# A nanobody against a Myroides PaaI family thioesterase

An isoleucine in a surface loop is the most distinctive residue of this site on the target, a PaaI family thioesterase from Myroides. The starting nanobody gathers both framework and CDR3 side chains around it.

Target sequence: MSSRVVSVEKGQVVFELKGEEFHYNLIGSLHGGIISTVLDSAIGCSLLSTLEIGESFTSLDLKVNFLRRITADTPPLTTKTKIIHKGRTTAYLECELLDAEGKLYAHAVSNCMIFR

Starting binder sequence: QVKLEESGGGLVQAGRSLRLSCAASEHTGIILSMGWFRQAPGKERESVAVIFLASGSTSYADSVKGRFTISRDNAKKTLYLQMNSLKPEDTAVYYCAAQLLSPGSADSWGQGTQVTVSS

In silico complex, binder last:
């Protein structure tokens, strides 16, 4: 597990992903499951940061697009989450995984349900 | 998970002040917000004051604005509620609560501390 929270603001919880050698497949690429977990975490935590004490949520789906290979030589990547829609009971979010230059390595969208 | 322990309640005359404390321990993960809630006999629990820890933003119930101040000592992991100009209507059990940055986790609540304001 090579991700950590690096900032927390209402609507934006930023994770940093640093690849470690044991997380790569036989061809040297970071496993897609790890990438998906980081994006899901950033989405869920970003939504949670807008909820009040006593509210909760669940993810209904997650679609991930893997756009650039991540290897041991890839510089640290960070998440950038956008709440596209948030109503009283539903939310729709997107998350990008970016390097310091703004290159896009992966992208995800998720529908969530909010409970009281 | 976080364990919350309130202190500082008691019996006080109207117009006087109290300061409540809430110590957080056994803490794993990041706390998004903390707050004080209260419940008077026969009434539902209500939000009194909340602080969002990242920004320091605060929110207060209308009934306590200008009289109560929420604050936190980050070094000691302690939440405070300064209650000035107390009124009999402030009589309640006061609870500390925390929202953790952990999807699917329930919020954490303290056991409560009694505040009784006499005329």
């Amino acid at each position: 597990m090579s991700s950590r929270v690096v900032s927390v603001e209402k609507g934006q919880v930023v994770f940093e992903l640093k690849g470690e050698e044991f997380h790569y497949n036989l061809i040297g690429s970071l496993h897609g499951g790890i990438i998906s977990t980081v994006l899901d975490s950033a989405i869920g935590c970003s939504l949670l940061s807008t909820l009040e004490i006593g509210e909760s949520f669940t993810s209904l789906d997650l679609k991930v697009n893997f756009l650039r290979r991540i290897t041991a030589d890839t510089p640290p990547l960070t998440t950038k989450t956008k709440i596209i829609h948030k109503g009283r009971t539903t939310a729709y979010l997107e998350c990008e995984l970016l390097d310091a230059e703004g290159k896009l390595y992966a992208h995800a969208v998720s529908n969530c349900m909010i409970f009281r | 998970q976080v364990k919350l322990e309130e202190s500082g309640g008691g019996l006080v005359q109207a117009g006087r002040s109290l300061r409540l404390s809430c110590a957080a321990s056994e803490h794993t993960g990041i706390i998004l917000s903390m707050g004080w809630f209260r419940q008077a006999p026969g009434k539902e629990r209500e939000s009194v004051a909340v602080i969002f820890l990242a920004s320091g933003s605060t929110s207060y119930a209308d009934s306590v604005k200008g009289r109560f101040t929420i604050s936190r000592d980050n070094a000691k992991k302690t939440l405070y509620l300064q209650m000035n100009s107390l009124k009999p209507e402030d009589t309640a059990v006061y609870y500390c609560a925390a929202q953790l940055l952990s999807p699917g986790s329930a919020d954490s609540w303290g056991q409560g501390t009694q505040v009784t304001v006499s005329s």

The structures and binding effects described here, however plausible, are only computed predictions. Numbering runs sequentially along each chain and follows no antibody scheme.

That isoleucine is target I53, and binder F37, A97, D107 and W109 surround it. Beside its loop, a target helix carrying G44, C45, L48 and S49 meets binder L32, Q99, L101 and P103. Binder I30, F52 and A54 cover the target stretch from V5 to K10. Each trial edits the template, meaning the best design so far, and is judged against it.

## CDR3 and its surroundings at the helix and loop

Trial 1 is P103D, replacing a CDR3 proline that rests on target G44, C45 and F57. The short version: binding is predicted to be worse. The variant has no reliable pose, but a carboxylate is probably costly to bury on this largely nonpolar patch. Proline stays.

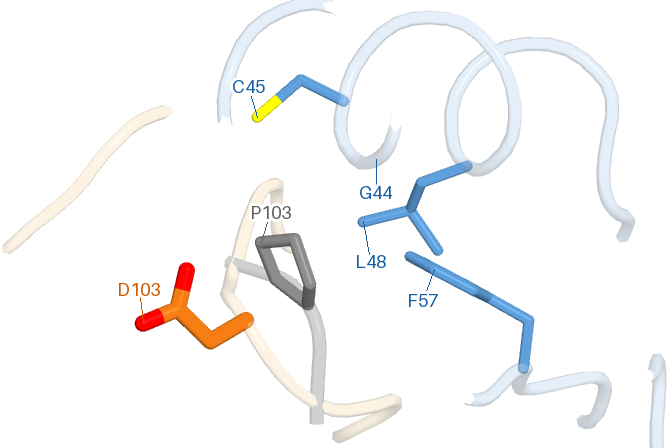
P103D laid onto the earlier design's pose, with the old side chain gray, the new one orange and target G44, C45, L48 and F57 blue. The close-ups each come from a single predicted structure, whose polar contacts are dashed; only those that persist from model to model count as bonds in the text.

Trial 2, S57T, adds a methyl group to a CDR2 serine with no lasting target contact. If it is introduced, the computed verdict is impaired binding. The binder can no longer be placed with confidence, which the contacts do not explain, and serine is kept.

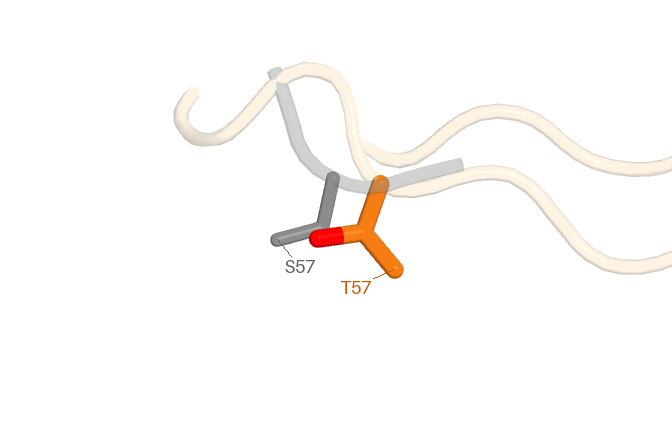
S57T, with no target residue near enough to draw.

Trial 3, Q99R, changes the CDR3 glutamine that hydrogen-bonds to the backbone of target L48 and L51. The model returns improved binding, and R99 enters the template. Arginine lies against target L48 and I53 and hydrogen-bonds to the backbone of L51, E52 and E55. Its longer, positively charged side chain probably suits the carbonyl oxygens of this acidic loop.

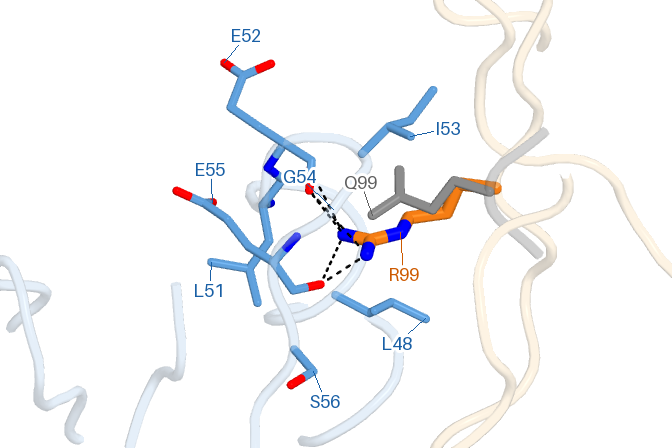
Q99R beside target L48 and the stretch from L51 to S56.

Trial 4, S33F, enlarges a CDR1 serine that just grazes target I53. This is expected to make a far looser binder than the template, so it is dropped. No dependable pose emerges; there may be too little room for a ring beside the target loop.

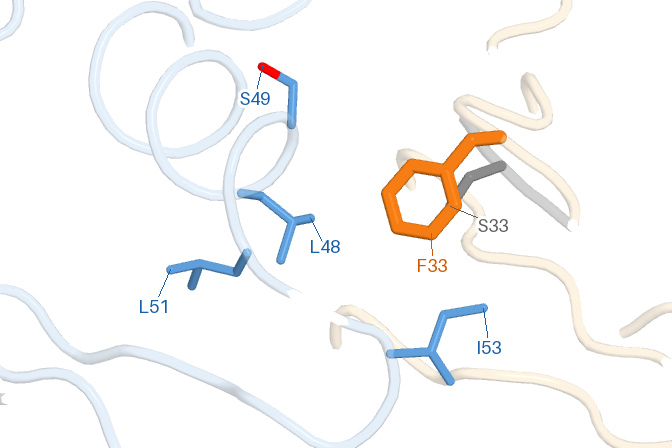
S33F with target L48, S49, L51 and I53.

Trial 5 is L100W, at a CDR3 leucine that only brushes target L48. In short, predicted binding is worse, and leucine remains. Tryptophan makes the same marginal contact, so it seems to add bulk without adding useful packing.

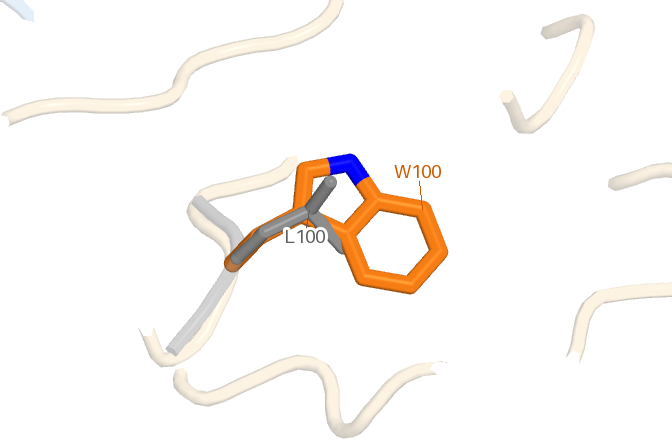
L100W, with no target residue within drawing distance.

Trial 6, R99M, replaces the arginine that lies on target L48 and I53 and bonds to the loop backbone. With methionine there, the predicted verdict is severe impairment, and arginine is retained. The pose is uncertain, but methionine cannot donate side-chain hydrogen bonds, which suggests that the polar tip matters.

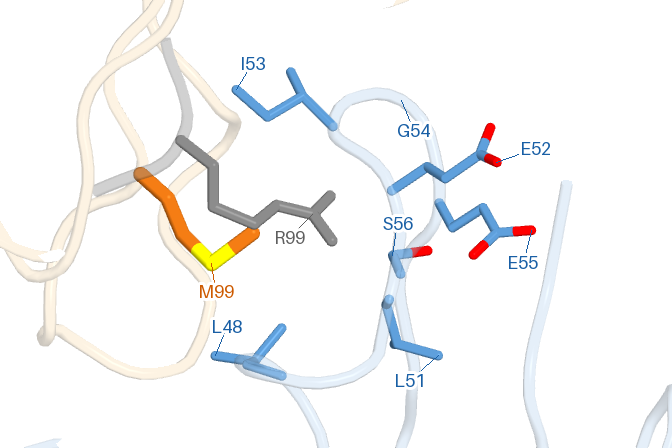
R99M with target L48 and residues L51 through S56.

Trial 7, P103L, returns to the proline, which in the current template sits against target C45. The model reports essentially unaltered binding, so the template stands. Leucine reaches target G44 and F57 as well as C45, to no evident benefit. Taken with P103D, this suggests that the patch tolerates another nonpolar side chain more readily than a negative charge.

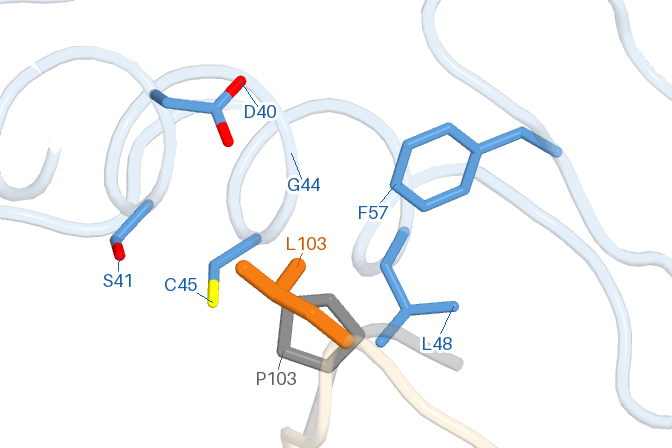
P103L among target D40, S41, G44, C45, L48 and F57.

Trial 8, S102I, changes a CDR3 serine at the fringe of target L48. The edit is predicted to give a tighter binder, and I102 is carried forward. Isoleucine still only skims L48, and binder L101 loses its contact with target V5, so the contacts do not account for the gain. A branched side chain might help set the shape of CDR3.

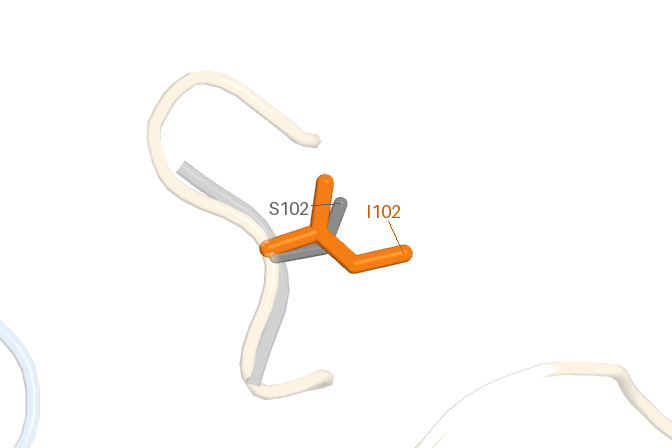
S102I, with no target residue close enough to appear.

## The rim by the target's first strand

Trial 9, A54L, enlarges the CDR2 alanine that touches target V8. The short version: much worse predicted binding, so alanine stays. Leucine still meets V8, but binder L101 no longer does. The larger side chain may crowd this corner and disturb the neighbouring packing.

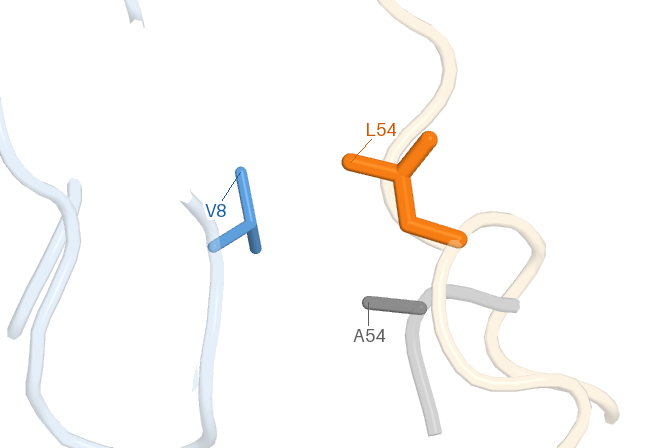
A54L next to target V8.

Trial 10, G29V, alters a CDR1 glycine that has no persistent contact with the target. If valine goes in, the modelled verdict is impairment, and the edit is set aside. Valine finds no steady partner either. Binder L101 gains target V5, but binder A54 and L101 lose target V8, and binder P103 loses target G44. Glycine may permit a backbone shape that helps seat the other loops.

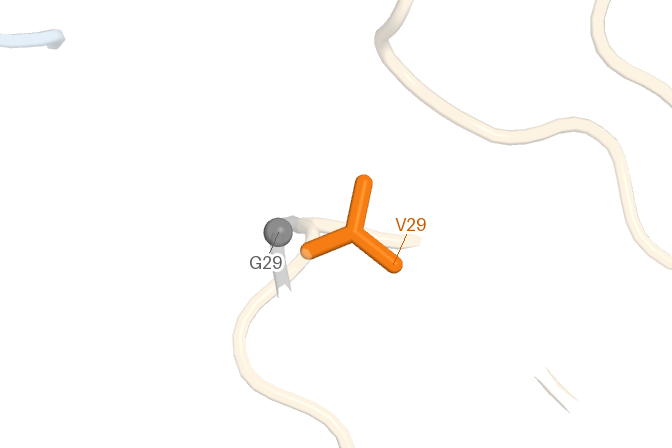
G29V, with no target residue near enough to show.

## CDR3 from the target loop to the helix

Trial 11, D107E, lengthens the aspartate that lies against target I53 and hydrogen-bonds to the backbone of G54. The model gives strongly impaired binding, and aspartate is kept. The variant cannot be placed reliably. Since the charge is unchanged, the likely problem is reach: an extra methylene could spoil the hydrogen-bond geometry.

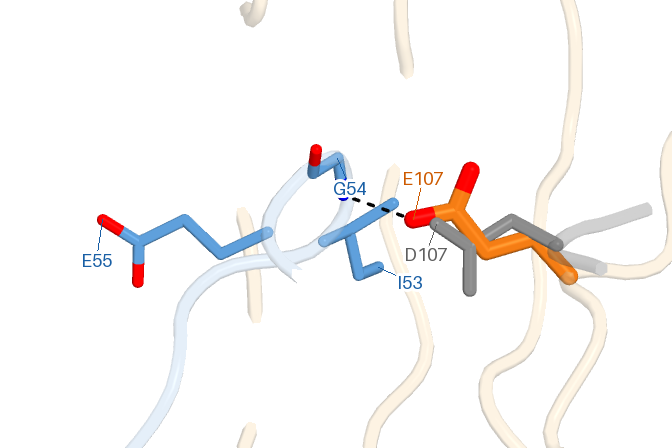
D107E with target I53, G54 and E55.

Trial 12 is R99K. In the current template, arginine contacts target L48 and I53 and bonds to the backbone of E52 and E55. Lysine is expected to make the binder tighter, and K99 joins the template. It preserves those interactions and adds packing against target L51. Elsewhere, binder F52 gains target K10, while binder L101 and P103 lose target V8 and G44, respectively. The compact ammonium group may fit the loop better while still offering charge and hydrogen-bond donors.

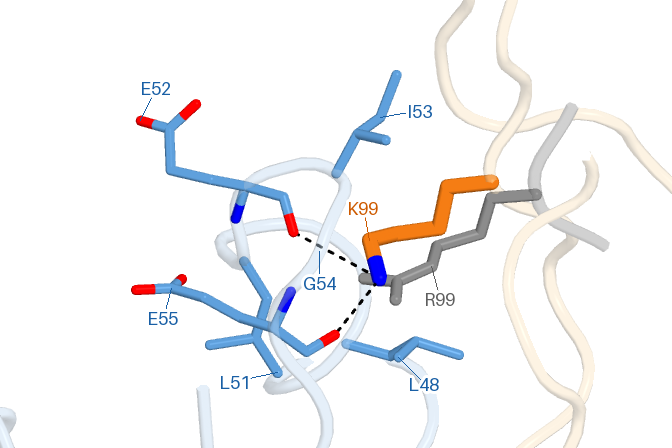
R99K with target L48 and the loop from L51 to E55.

Trial 13, I102L, swaps the isoleucine that skims target L48 for its isomer. In brief, the prediction is no real change, and isoleucine stays. Leucine is equally peripheral, though binder L101 regains target V5. The exact branching at position 102 seems to matter little.

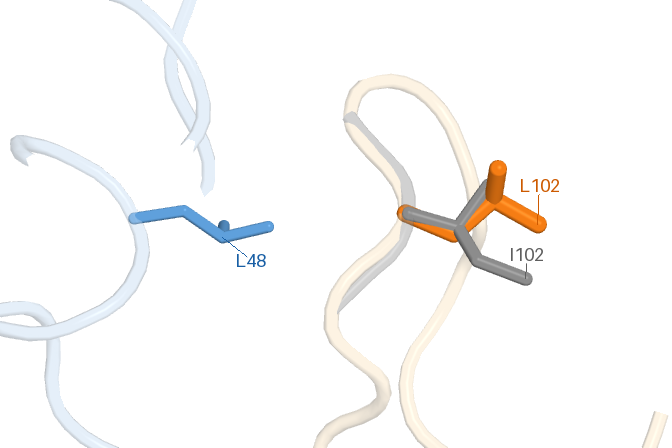
I102L near target L48.

Trial 14, K99M, replaces the lysine that rests on target L48, L51 and I53 and bonds to the backbone of E52 and E55. With this edit, the computed verdict is a large impairment, so lysine remains. Methionine keeps L48 and I53 but loses L51 and the hydrogen bonds, while binder L101 picks up target V5. As with R99M, a purely nonpolar chain apparently cannot stand in for one with a donor at its tip.

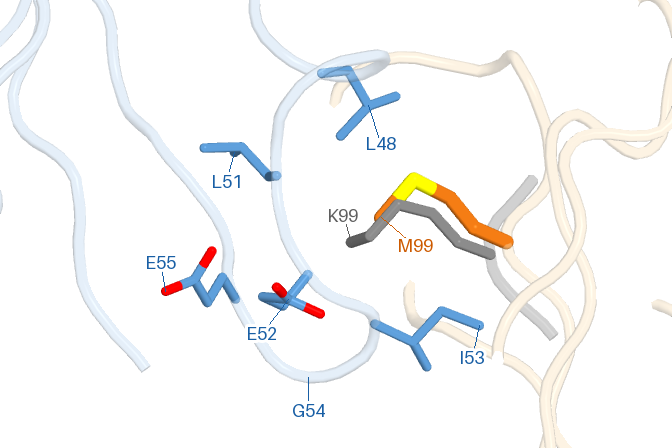
K99M beside target L48 and residues L51 through E55.

Trial 15, L101E, puts an acid in place of the leucine lodged against target V13 and C45. The modelled result is greatly impaired binding, and the edit is discarded. Glutamate holds on to C45 but loses V13, and its charge is probably poorly solvated in this hydrophobic recess.

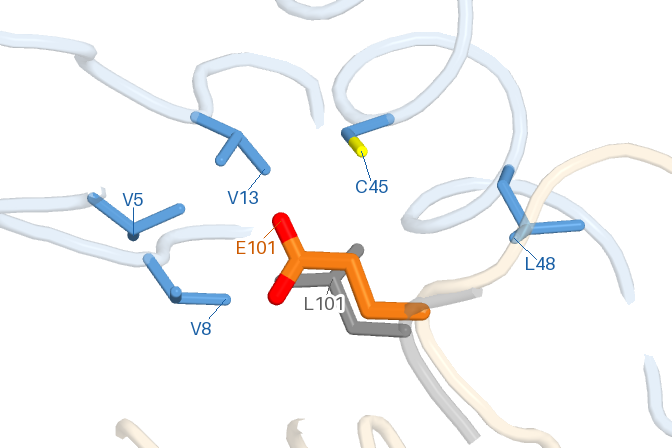
L101E among target V5, V8, V13, C45 and L48.

Trial 16, L101F, replaces the same leucine on target V13 and C45 with an aromatic residue. This is predicted to make a far looser binder, so leucine stays. The ring retains those partners and adds target V5, but binder I30 loses its own contact with V5. Hydrophobicity alone appears insufficient here, and size and shape probably matter too.

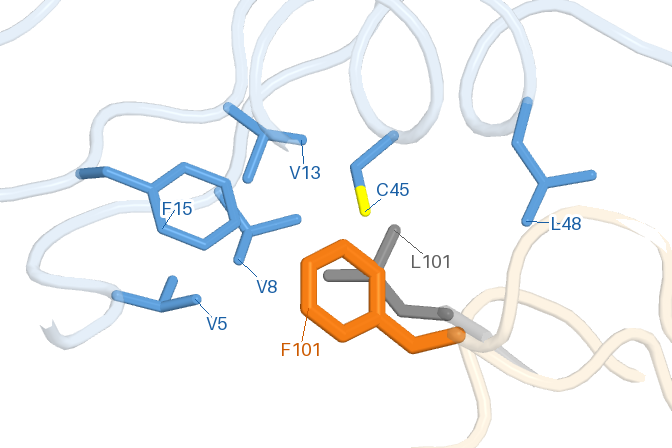
L101F among target V5, V8, V13, F15, C45 and L48.

## The CDR2 and CDR1 flank

Trial 17, S55D, adds a charge at a CDR2 serine with no stable target partner. The short version: predicted binding is about the same, and the template is unchanged. Aspartate also makes no steady contact, presumably because the position faces solvent.

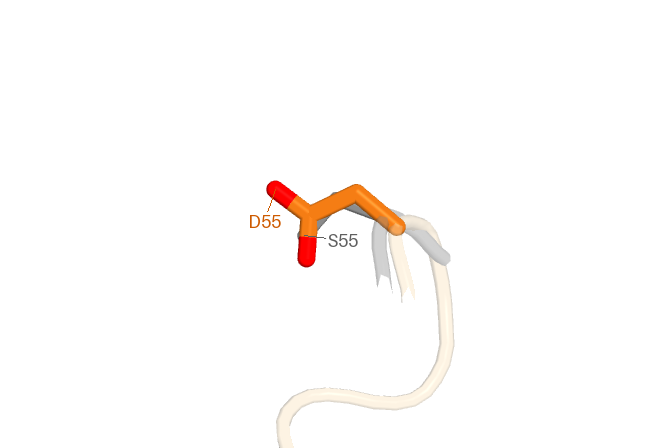
S55D, with no target residue close enough to draw.

Trial 18, L32Q, changes the CDR1 leucine that covers target L48 and S49. If it is introduced, the expected verdict is weaker binding, so leucine is kept. Glutamine touches S49 and hydrogen-bonds to the backbone of target L48, S49 and L51. Binder K99 gains target E52 and binder L101 gains target V8 and L48, but binder F52 comes away from target E9, K10 and S49. The new bonds probably fail to repay the lost packing and the cost of burying an amide.

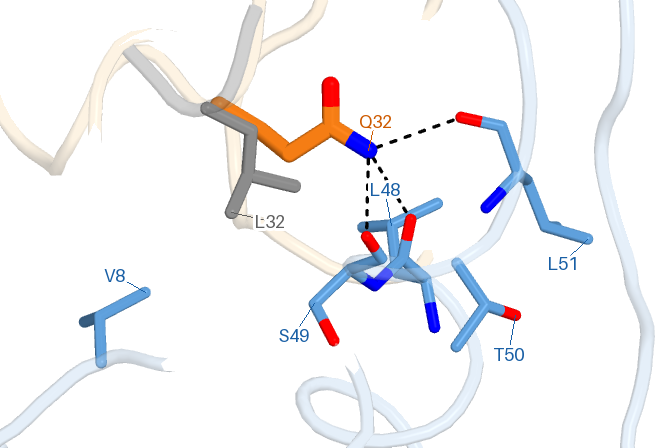
L32Q with target V8, L48, S49, T50 and L51.

## The whole interface

The best design is Q99K+S102I relative to the start. It is predicted to bind far better than the starting nanobody, and its interface is modelled with confidence.

Final binder sequence: QVKLEESGGGLVQAGRSLRLSCAASEHTGIILSMGWFRQAPGKERESVAVIFLASGSTSYADSVKGRFTISRDNAKKTLYLQMNSLKPEDTAVYYCAAKLLIPGSADSWGQGTQVTVSS

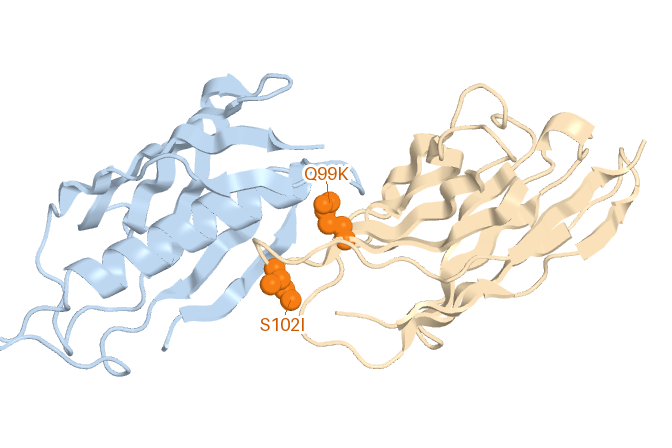
The final complex, with the target pale blue, the binder pale orange and the side chains changed by Q99K+S102I as orange spheres.

The predictions favor a binder that encloses target I53 and hydrogen-bonds to the backbone around it. Binder position 99 does best with a long, positively charged donor, lysine ahead of arginine, and poorly with methionine. Position 107 prefers aspartate to the longer glutamate. Binder F37, A97 and W109 complete the enclosure, and I30 and F52 cover the rim, although none of these is varied.

Over the target helix and strands, the predictions favor nonpolar binder side chains of modest size: leucine at 32 and 101, alanine at 54, and proline or leucine at 103. Position 102 does better with isoleucine or leucine than with serine, despite having little direct contact. The changes to avoid are acids at 101 and 103, glutamine at 32, an aromatic ring at 101, and extra bulk at 29, 33, 54, 57 and 100, even where the original residue scarcely meets the target.